# Designing a minibinder against quinoprotein amine dehydrogenase

Target sequence: MKIYAYILIVLSGVLTAQCSKVTLDEICGYPSAPGGGNGEGEGNGDYNSYWYYSYEAAQLIDAETLGMETAEDFTPYTVVHLGDTLFIANIGKAGSSLLLFSIKKGERLGTLQSWQHDGGEKSFGSQIEAIVPSGNRLYVTERQSRIHVFRLPELSYLTCIGNGQWSGPVFQAQAMTVKDGLIFARDKNGMVSIYKEEDATPENYQKVNRYRRASGNGSPGNNGFASHSMQPDAEGHLLLTDYEGKKIRVLDPALVNDDMANDASIDLDDLSLSPGFKPKTLALCGDRWYATGDNDAINIYERQSNEWSKKIKTVKGYAFSQPARIYAQNDSVLWVSDTHSSKRTLVKMLVHKGEIRE

Starting binder: MKKKKIDPKIYKEFQKKKKAINEKYFKEYDKREEELEKARKEDSEDVPVLFKQVMETLDNDEKELDDLKKEFNKKTK

A model of the two together, with the target as the first chain:
């Protein structure tokens, strides 16, 4: 049954499925091109059907909703979750802090701004860039060559990889992920440095040695001085935004120091909606990739077509001015940090997906 | 895909210039960080200005490195 239905769908009409523009006013930003749906529905013959997407702001988090004194007290940046806890990097006027927020309760749980270590109070010296939970650890990078390691769930300080020096073991690691007991940190030269999680011990700030490197293949012109996002995909590759190269780098971390084997990318300059788009962060959410970067919109990558097919400036309940970071909580929820001075808002964005039959 | 071939002399010069830029700005950053930490311990009203200066130092480093990268790209096509 499925083998026959599969062959019939491929041969009879799925390949030529026509997409017509939805006439409903509330479905905005959908492509007018045919074939927008992913075809997971079981149709009877050659129907024109496609998936529609709509987006809404379910929650807005800013200084006022957090009970802060001024708008400048809160500028959301990197966001990640673990269970019900949302970790929000705050770019405060007096320095960086890590806000903890309950997703279910919709309220602030606390703030990590400083910690005791080596007989003194320590704090973030620069802007927080990456936040990565892994087992009972939380890794927090700052722009100046430090990866702080906290113990979960209590956020007690364990150690630091790097010492804030350009010549230390970590050089400006703005993007980071953890996979299979390995820390992957992208340095400012476009190289991906690899450390063993087990070597990040509480004994010192900077003695963790680089285990090895995986090349982020790019000429010096494309090595991504402003790469701010690294995450695994479903195949175990690392997706790394290449801001100046206008692409997403696709790295196989098993092929250490092999530039030819890691020489894969998705060239975003071919997208008709955003020529010259420079990607900063990427969120994988359901069937779509959502990127933020150097413009005032969220750019959508259609995984099935391998194209950036549309962008979103406005959703129901919110208009973006500078969507600087995006994070996928799950297949239906995105968190978007609008860093524009007139906004300073973290947006909980719902992704609605439905099928349209004609 | 095929690797771009780069004249070794041009690449070596680029790496030397990049190292010099980073050494300059990280030295400046070390001074700024020390000032900021002192101001935080003293609960000084200057903390916001000093933190802004740290971020400006990092921004200037990135700008000079980006300009160097553009120059290098012109020389190597």
């Amino acid at each position: 049954m499925k083998i026959y239905a599969y062959i019939l769908i491929v041969l009879s009409g799925v390949l030529t499925a026509q997409c017509s523009k939805v006439t409903l006013d509330e479905i905005c930003g959908y492509p007018s091109a045919p074939g927008g749906g992913n075809g997971e529905g079981e149709g009877n013959g050659d129907y024109n059907s496609y998936w529609y997407y709509s987006y809404e702001a379910a929650q807005l988090i800013d200084a006022e909703t957090l009970g802060m004194e001024t708008a400048e007290d809160f500028t959301p940046y990197t966001v990640v979750h673990l269970g019900d806890t949302l970790f929000i990097a705050n770019i405060g006027k007096a320095g960086s802090s890590l806000l903890l927020f309950s997703i279910k309760k919709g309220e602030r749980l606390g703030t990590l701004q400083s910690w005791q270590h080596d007989g003194g109070e320590k704090s973030f010296g620069s802007q927080i860039e990456a936040i990565v939970p892994s087992g009972n650890r939380l890794y927090v990078t700052e722009r100046q060559s430090r990866i702080h390691v906290f113990r979960l769930p209590e956020l007690s300080y364990l150690t630091c990889i790097g010492n804030g020096q350009w010549s230390g073991p970590v050089f400006q690691a703005q993007a980071m992920t953890v996979k299979d007991g390995l820390i992957f940190a992208r340095d400012k030269n476009g190289m991906v440095s690899i450390y063993k999680e087990e070597d990040a011990t509480p004994e010192n700030y900077q003695k963790v040695n680089r285990y090895r490197r995986a090349s982020g293949n790019g000429s010096p012109g494309n090595n991504g001085f402003a790469s701010h996002s690294m995450q695994p995909d479903a195949e175990g590759h690392l997706l790394l935004t290449d801001y100046e190269g206008k692409k997403i780098r696709v790295l196989d971390p098993a092929l250490v120091n092999d530039d030819m084997a890691n020489d894969a990318s998705i060239d975003l300059d071919d997208l008709s909606l955003s020529p010259g788009f420079k990607p900063k962060t990427l969120a994988l959410c359901g069937d779509r990739w959502y990127a933020t970067g150097d413009n005032d919109a969220i750019n959508i990558y259609e995984r099935q077509s391998n194209e950036w097919s549309k962008k979103i400036k406005t959703v129901k309940g919110y208009a973006f001015s500078q969507p600087a970071r995006i994070y996928a909580q799950n297949d239906s929820v995105l968190w978007v940090s609008d860093t524009h001075s007139s906004k300073r808002t973290l947006v909980k964005m719902l992704v609605h997906k439905g099928e349209i039959r004609e | 895909m095929k690797k771009k071939k780069i004249d070794p002399k041009i690449y070596k010069e680029f790496q030397k210039k990049k190292k010099a830029i980073n050494e300059k700005y990280f030295k400046e950053y070390d001074k700024r960080e020390e000032e900021l930490e002192k101001a935080r311990k003293e609960d000084s009203e200057d903390v916001p200005v000093l933190f802004k200066q740290v971020m400006e130092t990092l921004d200037n480093d990135e700008k000079e490195l980006d300009d160097l990268k553009k120059e290098f790209n012109k020389k190597t096509k």

The site on quinoprotein amine dehydrogenase consists mostly of loops. Helix 1 of the 77-residue binder lies along target W166 and F171, while helix 2 runs from target A94 past R143 and K188 toward E244. All structures and outcomes here are computed predictions, not laboratory measurements.

Each variant modifies the baseline, the best design so far. Substituted positions are always the binder's.

## Along the two helices

Problem: Binder K19 and E23 both rest against target W166. What follows from K to F at position 19 and E to W at position 23?

Solution: Predicted binding is essentially unchanged, and the baseline stays. Both rings still meet W166, apparently offering no advantage over the long charged side chains.

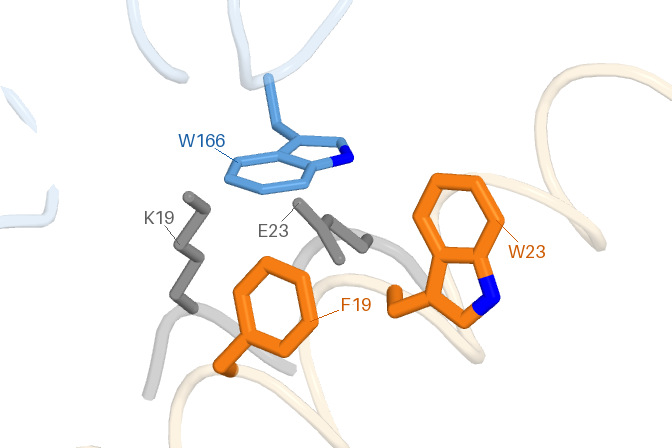
Substitutions at positions 19 and 23 beside target W166, with old side chains gray, new ones orange and target residues blue. Throughout, dashed lines are the polar contacts of just the one model drawn; the discussion ignores those that don't recur across predictions.

Problem: Binder F26 lies against target W166 and F171, R40 hydrogen-bonds to S123, F51 covers A94, G95 and S126, and D66 sits near E244. How does a variant fare with F to S at position 26, R to V at 40, F to Y at 51 and D to Y at 66?

Solution: It is predicted to bind more weakly and is dropped. It cannot be placed reliably on the target, so the cause is unclear.

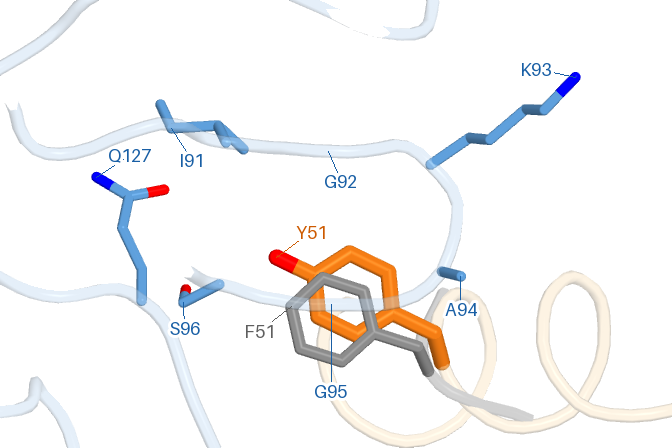
F to Y at position 51, overlaid on the baseline pose near target A94, G95 and S96.

Problem: Binder K18 grazes target N189, with E23, F51 and D66 placed as before. What about K to E at position 18, E to D at 23, F to Q at 51 and D to N at 66?

Solution: The set is expected to hurt and is discarded. No dependable pose emerges, though losing the F51 ring may contribute.

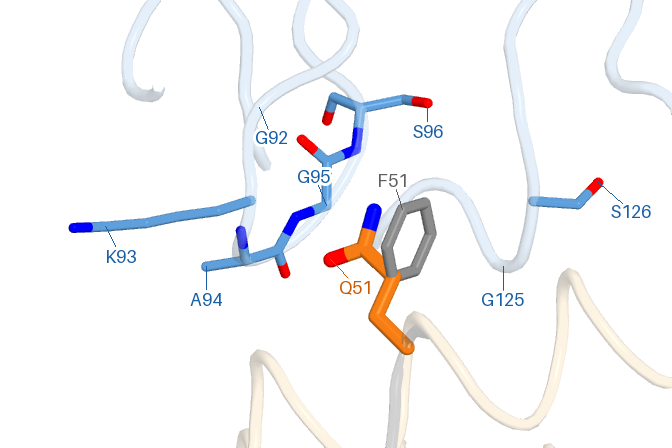
F to Q at position 51, overlaid on the baseline pose near target A94, G95 and S126.

Problem: Binder K69 leans on target F225. Does K to M at position 69 matter?

Solution: It is expected to help, and joins the baseline. M69 only brushes target G224, while binder Y29 gains a hydrogen bond to target Q172. The local contacts do not explain the gain.

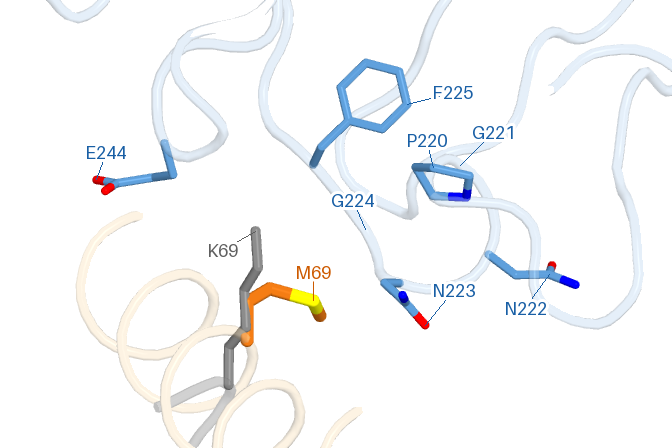
K to M at position 69, beside target G224 and F225.

Problem: Binder K3 has no stable partner, D30 hydrogen-bonds to target Q165, F51 covers G95 and K70 skims E244. What comes of K to E at position 3, D to T at 30, F to Q at 51 and K to D at 70?

Solution: The variant is predicted to bind far more weakly and is set aside. Without a reliable pose, no single substitution can be blamed.

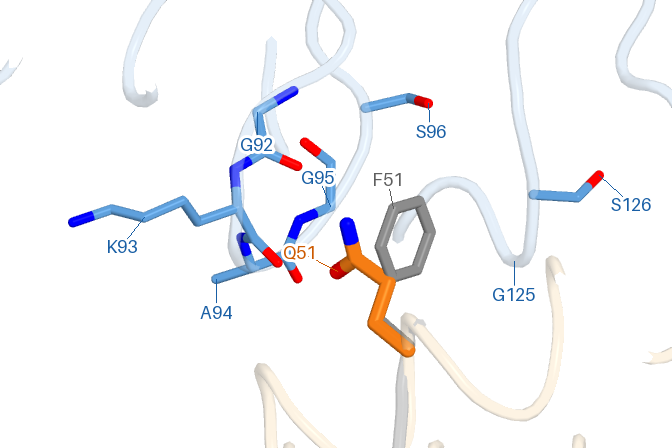
F to Q at position 51, superimposed on the baseline pose by target G95, S96 and S126.

Problem: Binder Y25 makes no lasting target contact. What does Y to F at position 25 do?

Solution: It is expected to hurt, so Y25 stays. F25 settles against target Q172, while binder Y29 loses its bond there and binder N22 and E23 leave target W166. Removing the hydroxyl may reseat helix 1 in this baseline.

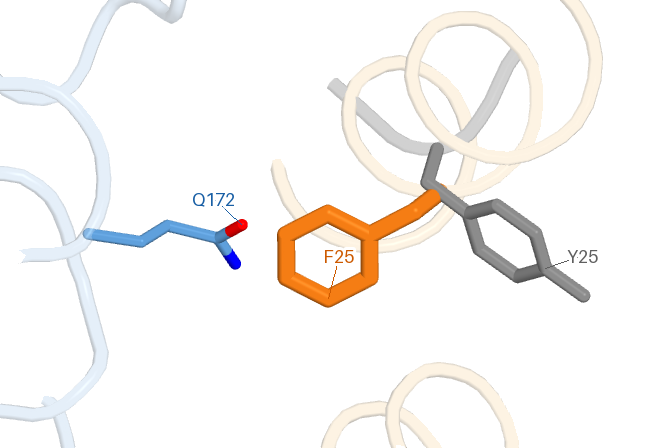
Y to F at position 25, beside target Q172.

## The G224 loop and the polar center

Problem: Binder K18 touches target N189, Y29 meets Q144 and Q172, D66 pairs with K188 near E244, and M69 brushes G224. What follows from K to Q at position 18, Y to F at 29, D to I at 66 and M to W at 69?

Solution: This variant is predicted to bind more tightly and becomes the baseline. Q18 hydrogen-bonds to target N189, F29 retains Q144, I66 meets F225 and E244, and W69 spans N189, G224 and F225. Relieving acid-to-acid repulsion and covering the loop with a broad ring may both contribute.

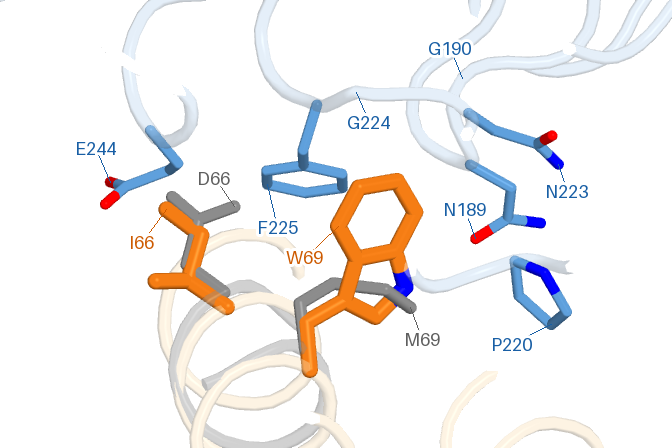
M to W at position 69 and D to I at 66, near target G224, F225 and E244.

Problem: Binder F14 lacks a steady partner, F51 covers target G95, E62 bonds to R143 and Q174, and N73 grazes G221. What about F to M at position 14, F to V at 51, E to D at 62 and N to S at 73?

Solution: The combination is expected to hurt greatly and is dropped. Its placement is uncertain, as with the earlier F51 replacements, suggesting that phenylalanine suits the backbone exposed around target G95.

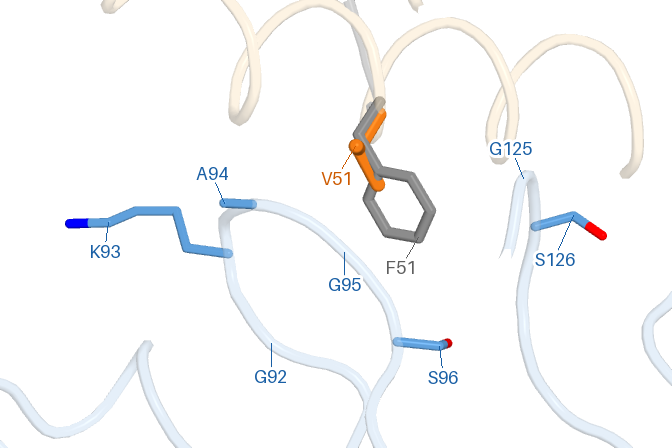
F to V at position 51, overlaid on the baseline pose near target A94, G95 and S126.

Problem: Binder E33 pairs with target R146, M55 and L58 press against R143, and D61 bonds to Q172 and K188. What results from E to Q at position 33, M to N at 55, L to F at 58 and D to Q at 61?

Solution: Tighter binding is predicted, and all four carry forward. Q33 and N55 hydrogen-bond to the target backbone at G125 and Q127, respectively. F58 spreads over target S126, R143, Q144 and Q172, and Q61 keeps the Q172 bond. Neutral amides seem to suit this polar surface, although none is tested alone.

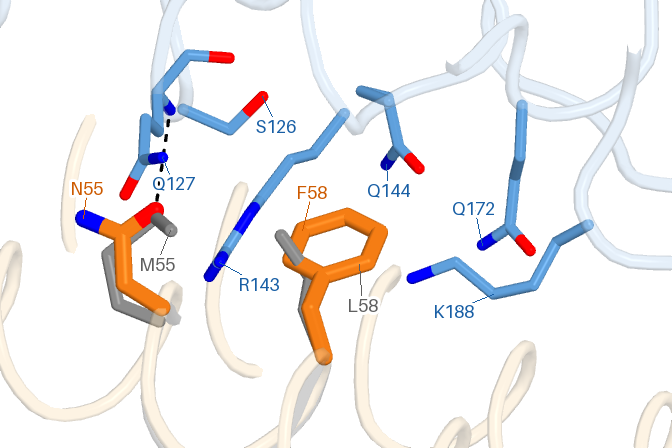
L to F at position 58 and M to N at 55, near target Q127, R143 and Q172.

## Around W166 and the A94 and G125 loops

Problem: Binder F26 contacts target Q165, W166, F171 and Q172, while V47 touches A94. What happens with F to G at position 26 and V to F at 47?

Solution: Together they are expected to help, and both enter the baseline. G26 hardly reaches target W166, but F47 covers A94 and G95, and binder D30 regains its bond to target Q165. The new ring may outweigh the lost one, or removing bulk may let helix 1 settle.

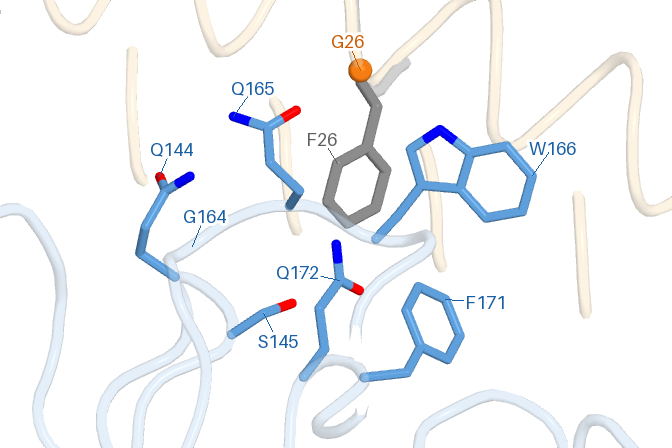
F to G at position 26, near target Q165, W166 and F171.

Problem: Binder F14, K19, L36 and F72 touch target N223, W166, G125 and G221, respectively. What about F to Y at position 14, K to R at 19, L to F at 36 and F to Y at 72?

Solution: Much weaker binding is predicted, so the baseline holds. Y14 and R19 lose their partners, while F36 and Y72 keep theirs. Binder D30 and Q33 lose hydrogen bonds, perhaps because added bulk displaces helix 1.

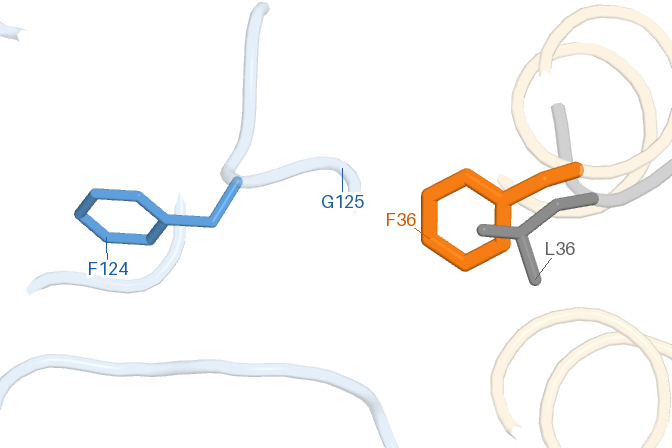
L to F at position 36, beside target F124 and G125.

## Around K188 and Q172

Problem: Binder F29 skims target Q144, L36 touches G125, F58 covers R143 and nearby residues, and E62 meets Q174 and K188. What follows from F to M at position 29, L to M at 36, F to A at 58 and E to D at 62?

Solution: Little change in binding is expected, and the baseline stays. M29 meets target Q144, M36 keeps G125, A58 retains R143, and D62 adds a salt bridge to K188. Either the F58 ring is dispensable or the other substitutions compensate.

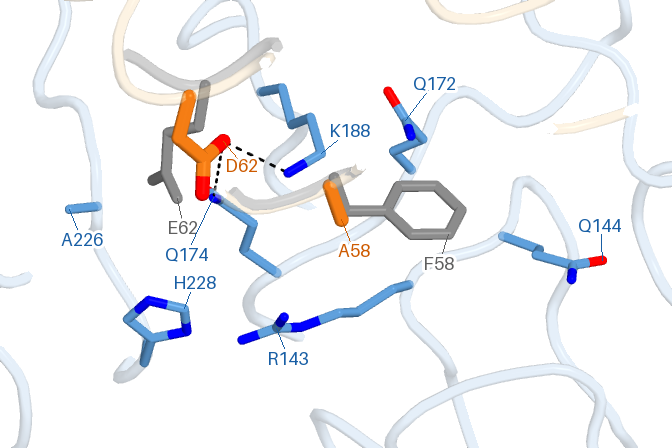
F to A at position 58 and E to D at 62, near target R143, Q174 and K188.

Problem: Binder L65 lightly touches target F171, K188 and N189, while K70 pairs with E244 near K278. How do L to Y at position 65 and K to N at 70 fare?

Solution: They are expected to hurt and are not kept. Y65 rests on target F171 and K188, but N70 has no steady partner. The lost salt bridge may outweigh the added packing.

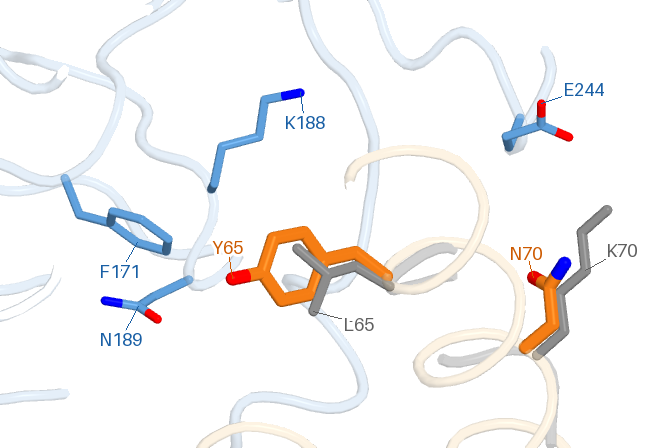
L to Y at position 65 and K to N at 70, near target F171, K188 and E244.

Problem: Binder Y25 still lacks a stable contact. What does Y to F at position 25 do on this baseline?

Solution: Predicted binding is about level, and Y25 remains. This time F25 does not reach target Q172, suggesting that its effect depends on the surrounding residues.

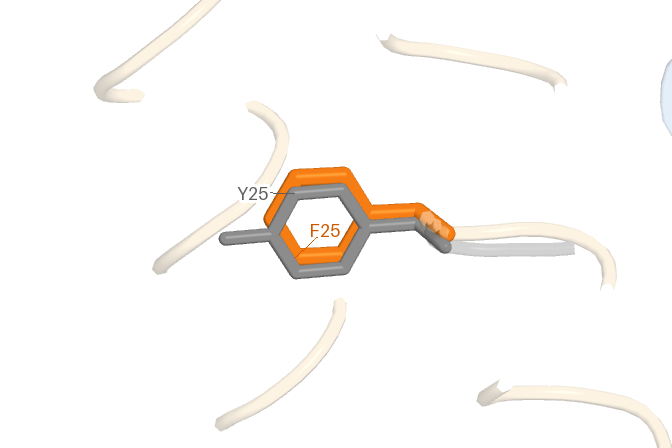
Y to F at position 25, with no target residue close enough to draw.

Problem: Binder Q18, D30 and E62 hydrogen-bond to target N189, Q165 and Q174, respectively, and D59 pairs with R143. What comes of Q to R at position 18, D to T at 30, D to A at 59 and E to H at 62?

Solution: The variant is predicted to bind far more weakly and is discarded. R18 and T30 scarcely reach their partners, A59 loses the salt bridge, and H62 touches target K188 and A226 without bonding to Q174. Stripping acids from beside the target's R143 and K188 probably contributes.

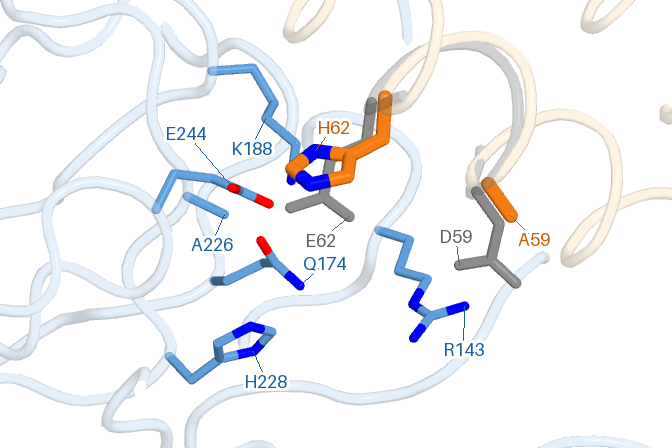
E to H at position 62 and D to A at 59, near target R143, Q174 and K188.

Problem: Binder L36 rests on target G125, and Q61 hydrogen-bonds to Q172. What about L to R at position 36 and Q to I at 61?

Solution: The pair is expected to hurt severely and is dropped. The binder shifts, leaving R36 grazing target Q144 and I61 against W166. Isoleucine's side chain cannot hydrogen-bond, and arginine may fit poorly against G125.

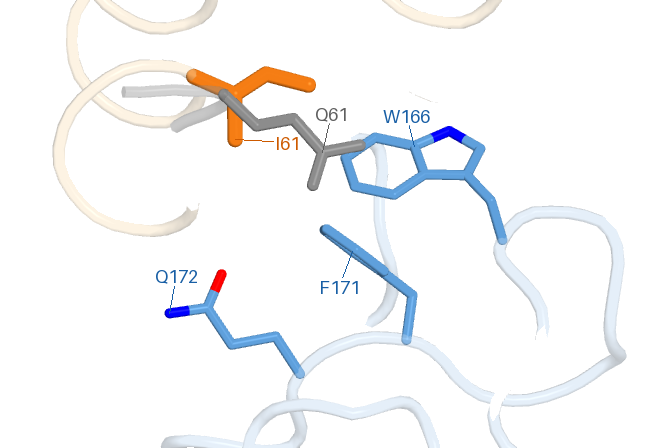
Q to I at position 61, near target W166, F171 and Q172.

## The whole interface

The best design is the baseline that acquired G26 and F47, and it is predicted to bind far more tightly than the start. It also carries Q18, F29, Q33, N55, F58, Q61, I66 and W69.

Final binder: MKKKKIDPKIYKEFQKKQKAINEKYGKEFDKRQEELEKARKEDSEDFPVLFKQVNETFDNQEKELIDLWKEFNKKTK

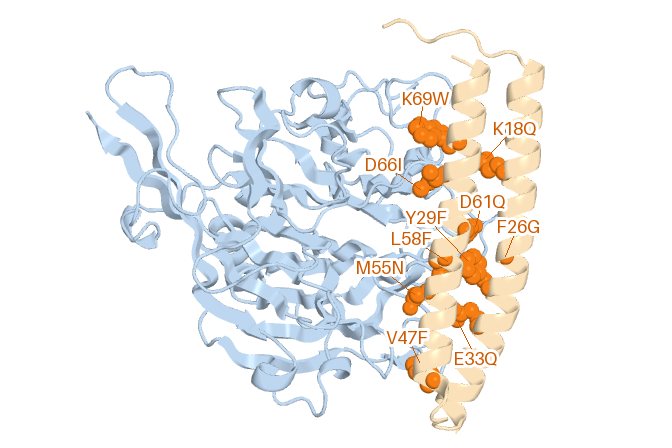
The final complex, with the target pale blue, the binder pale orange and side chains that differ from the start as orange spheres.

The predictions favor aromatic rings toward both ends of helix 2: binder F47 and F51 over target G95, and W69 on the G224 loop, with uncharged I66 beside E244. Across the polar surface, they favor amides at binder positions 18, 33, 55 and 61, and acids at 59 and 62 facing target R143 and K188. Leucine or methionine appears to suit position 36, and large rings seem optional at 26 and 58.

Most substitutions come in groups, so these preferences are inferences. With that caution, the predictions argue against replacing binder F51 or K70, putting a ring or charge at 36, making 61 hydrophobic, or removing the acids at 30, 59 and 62 together.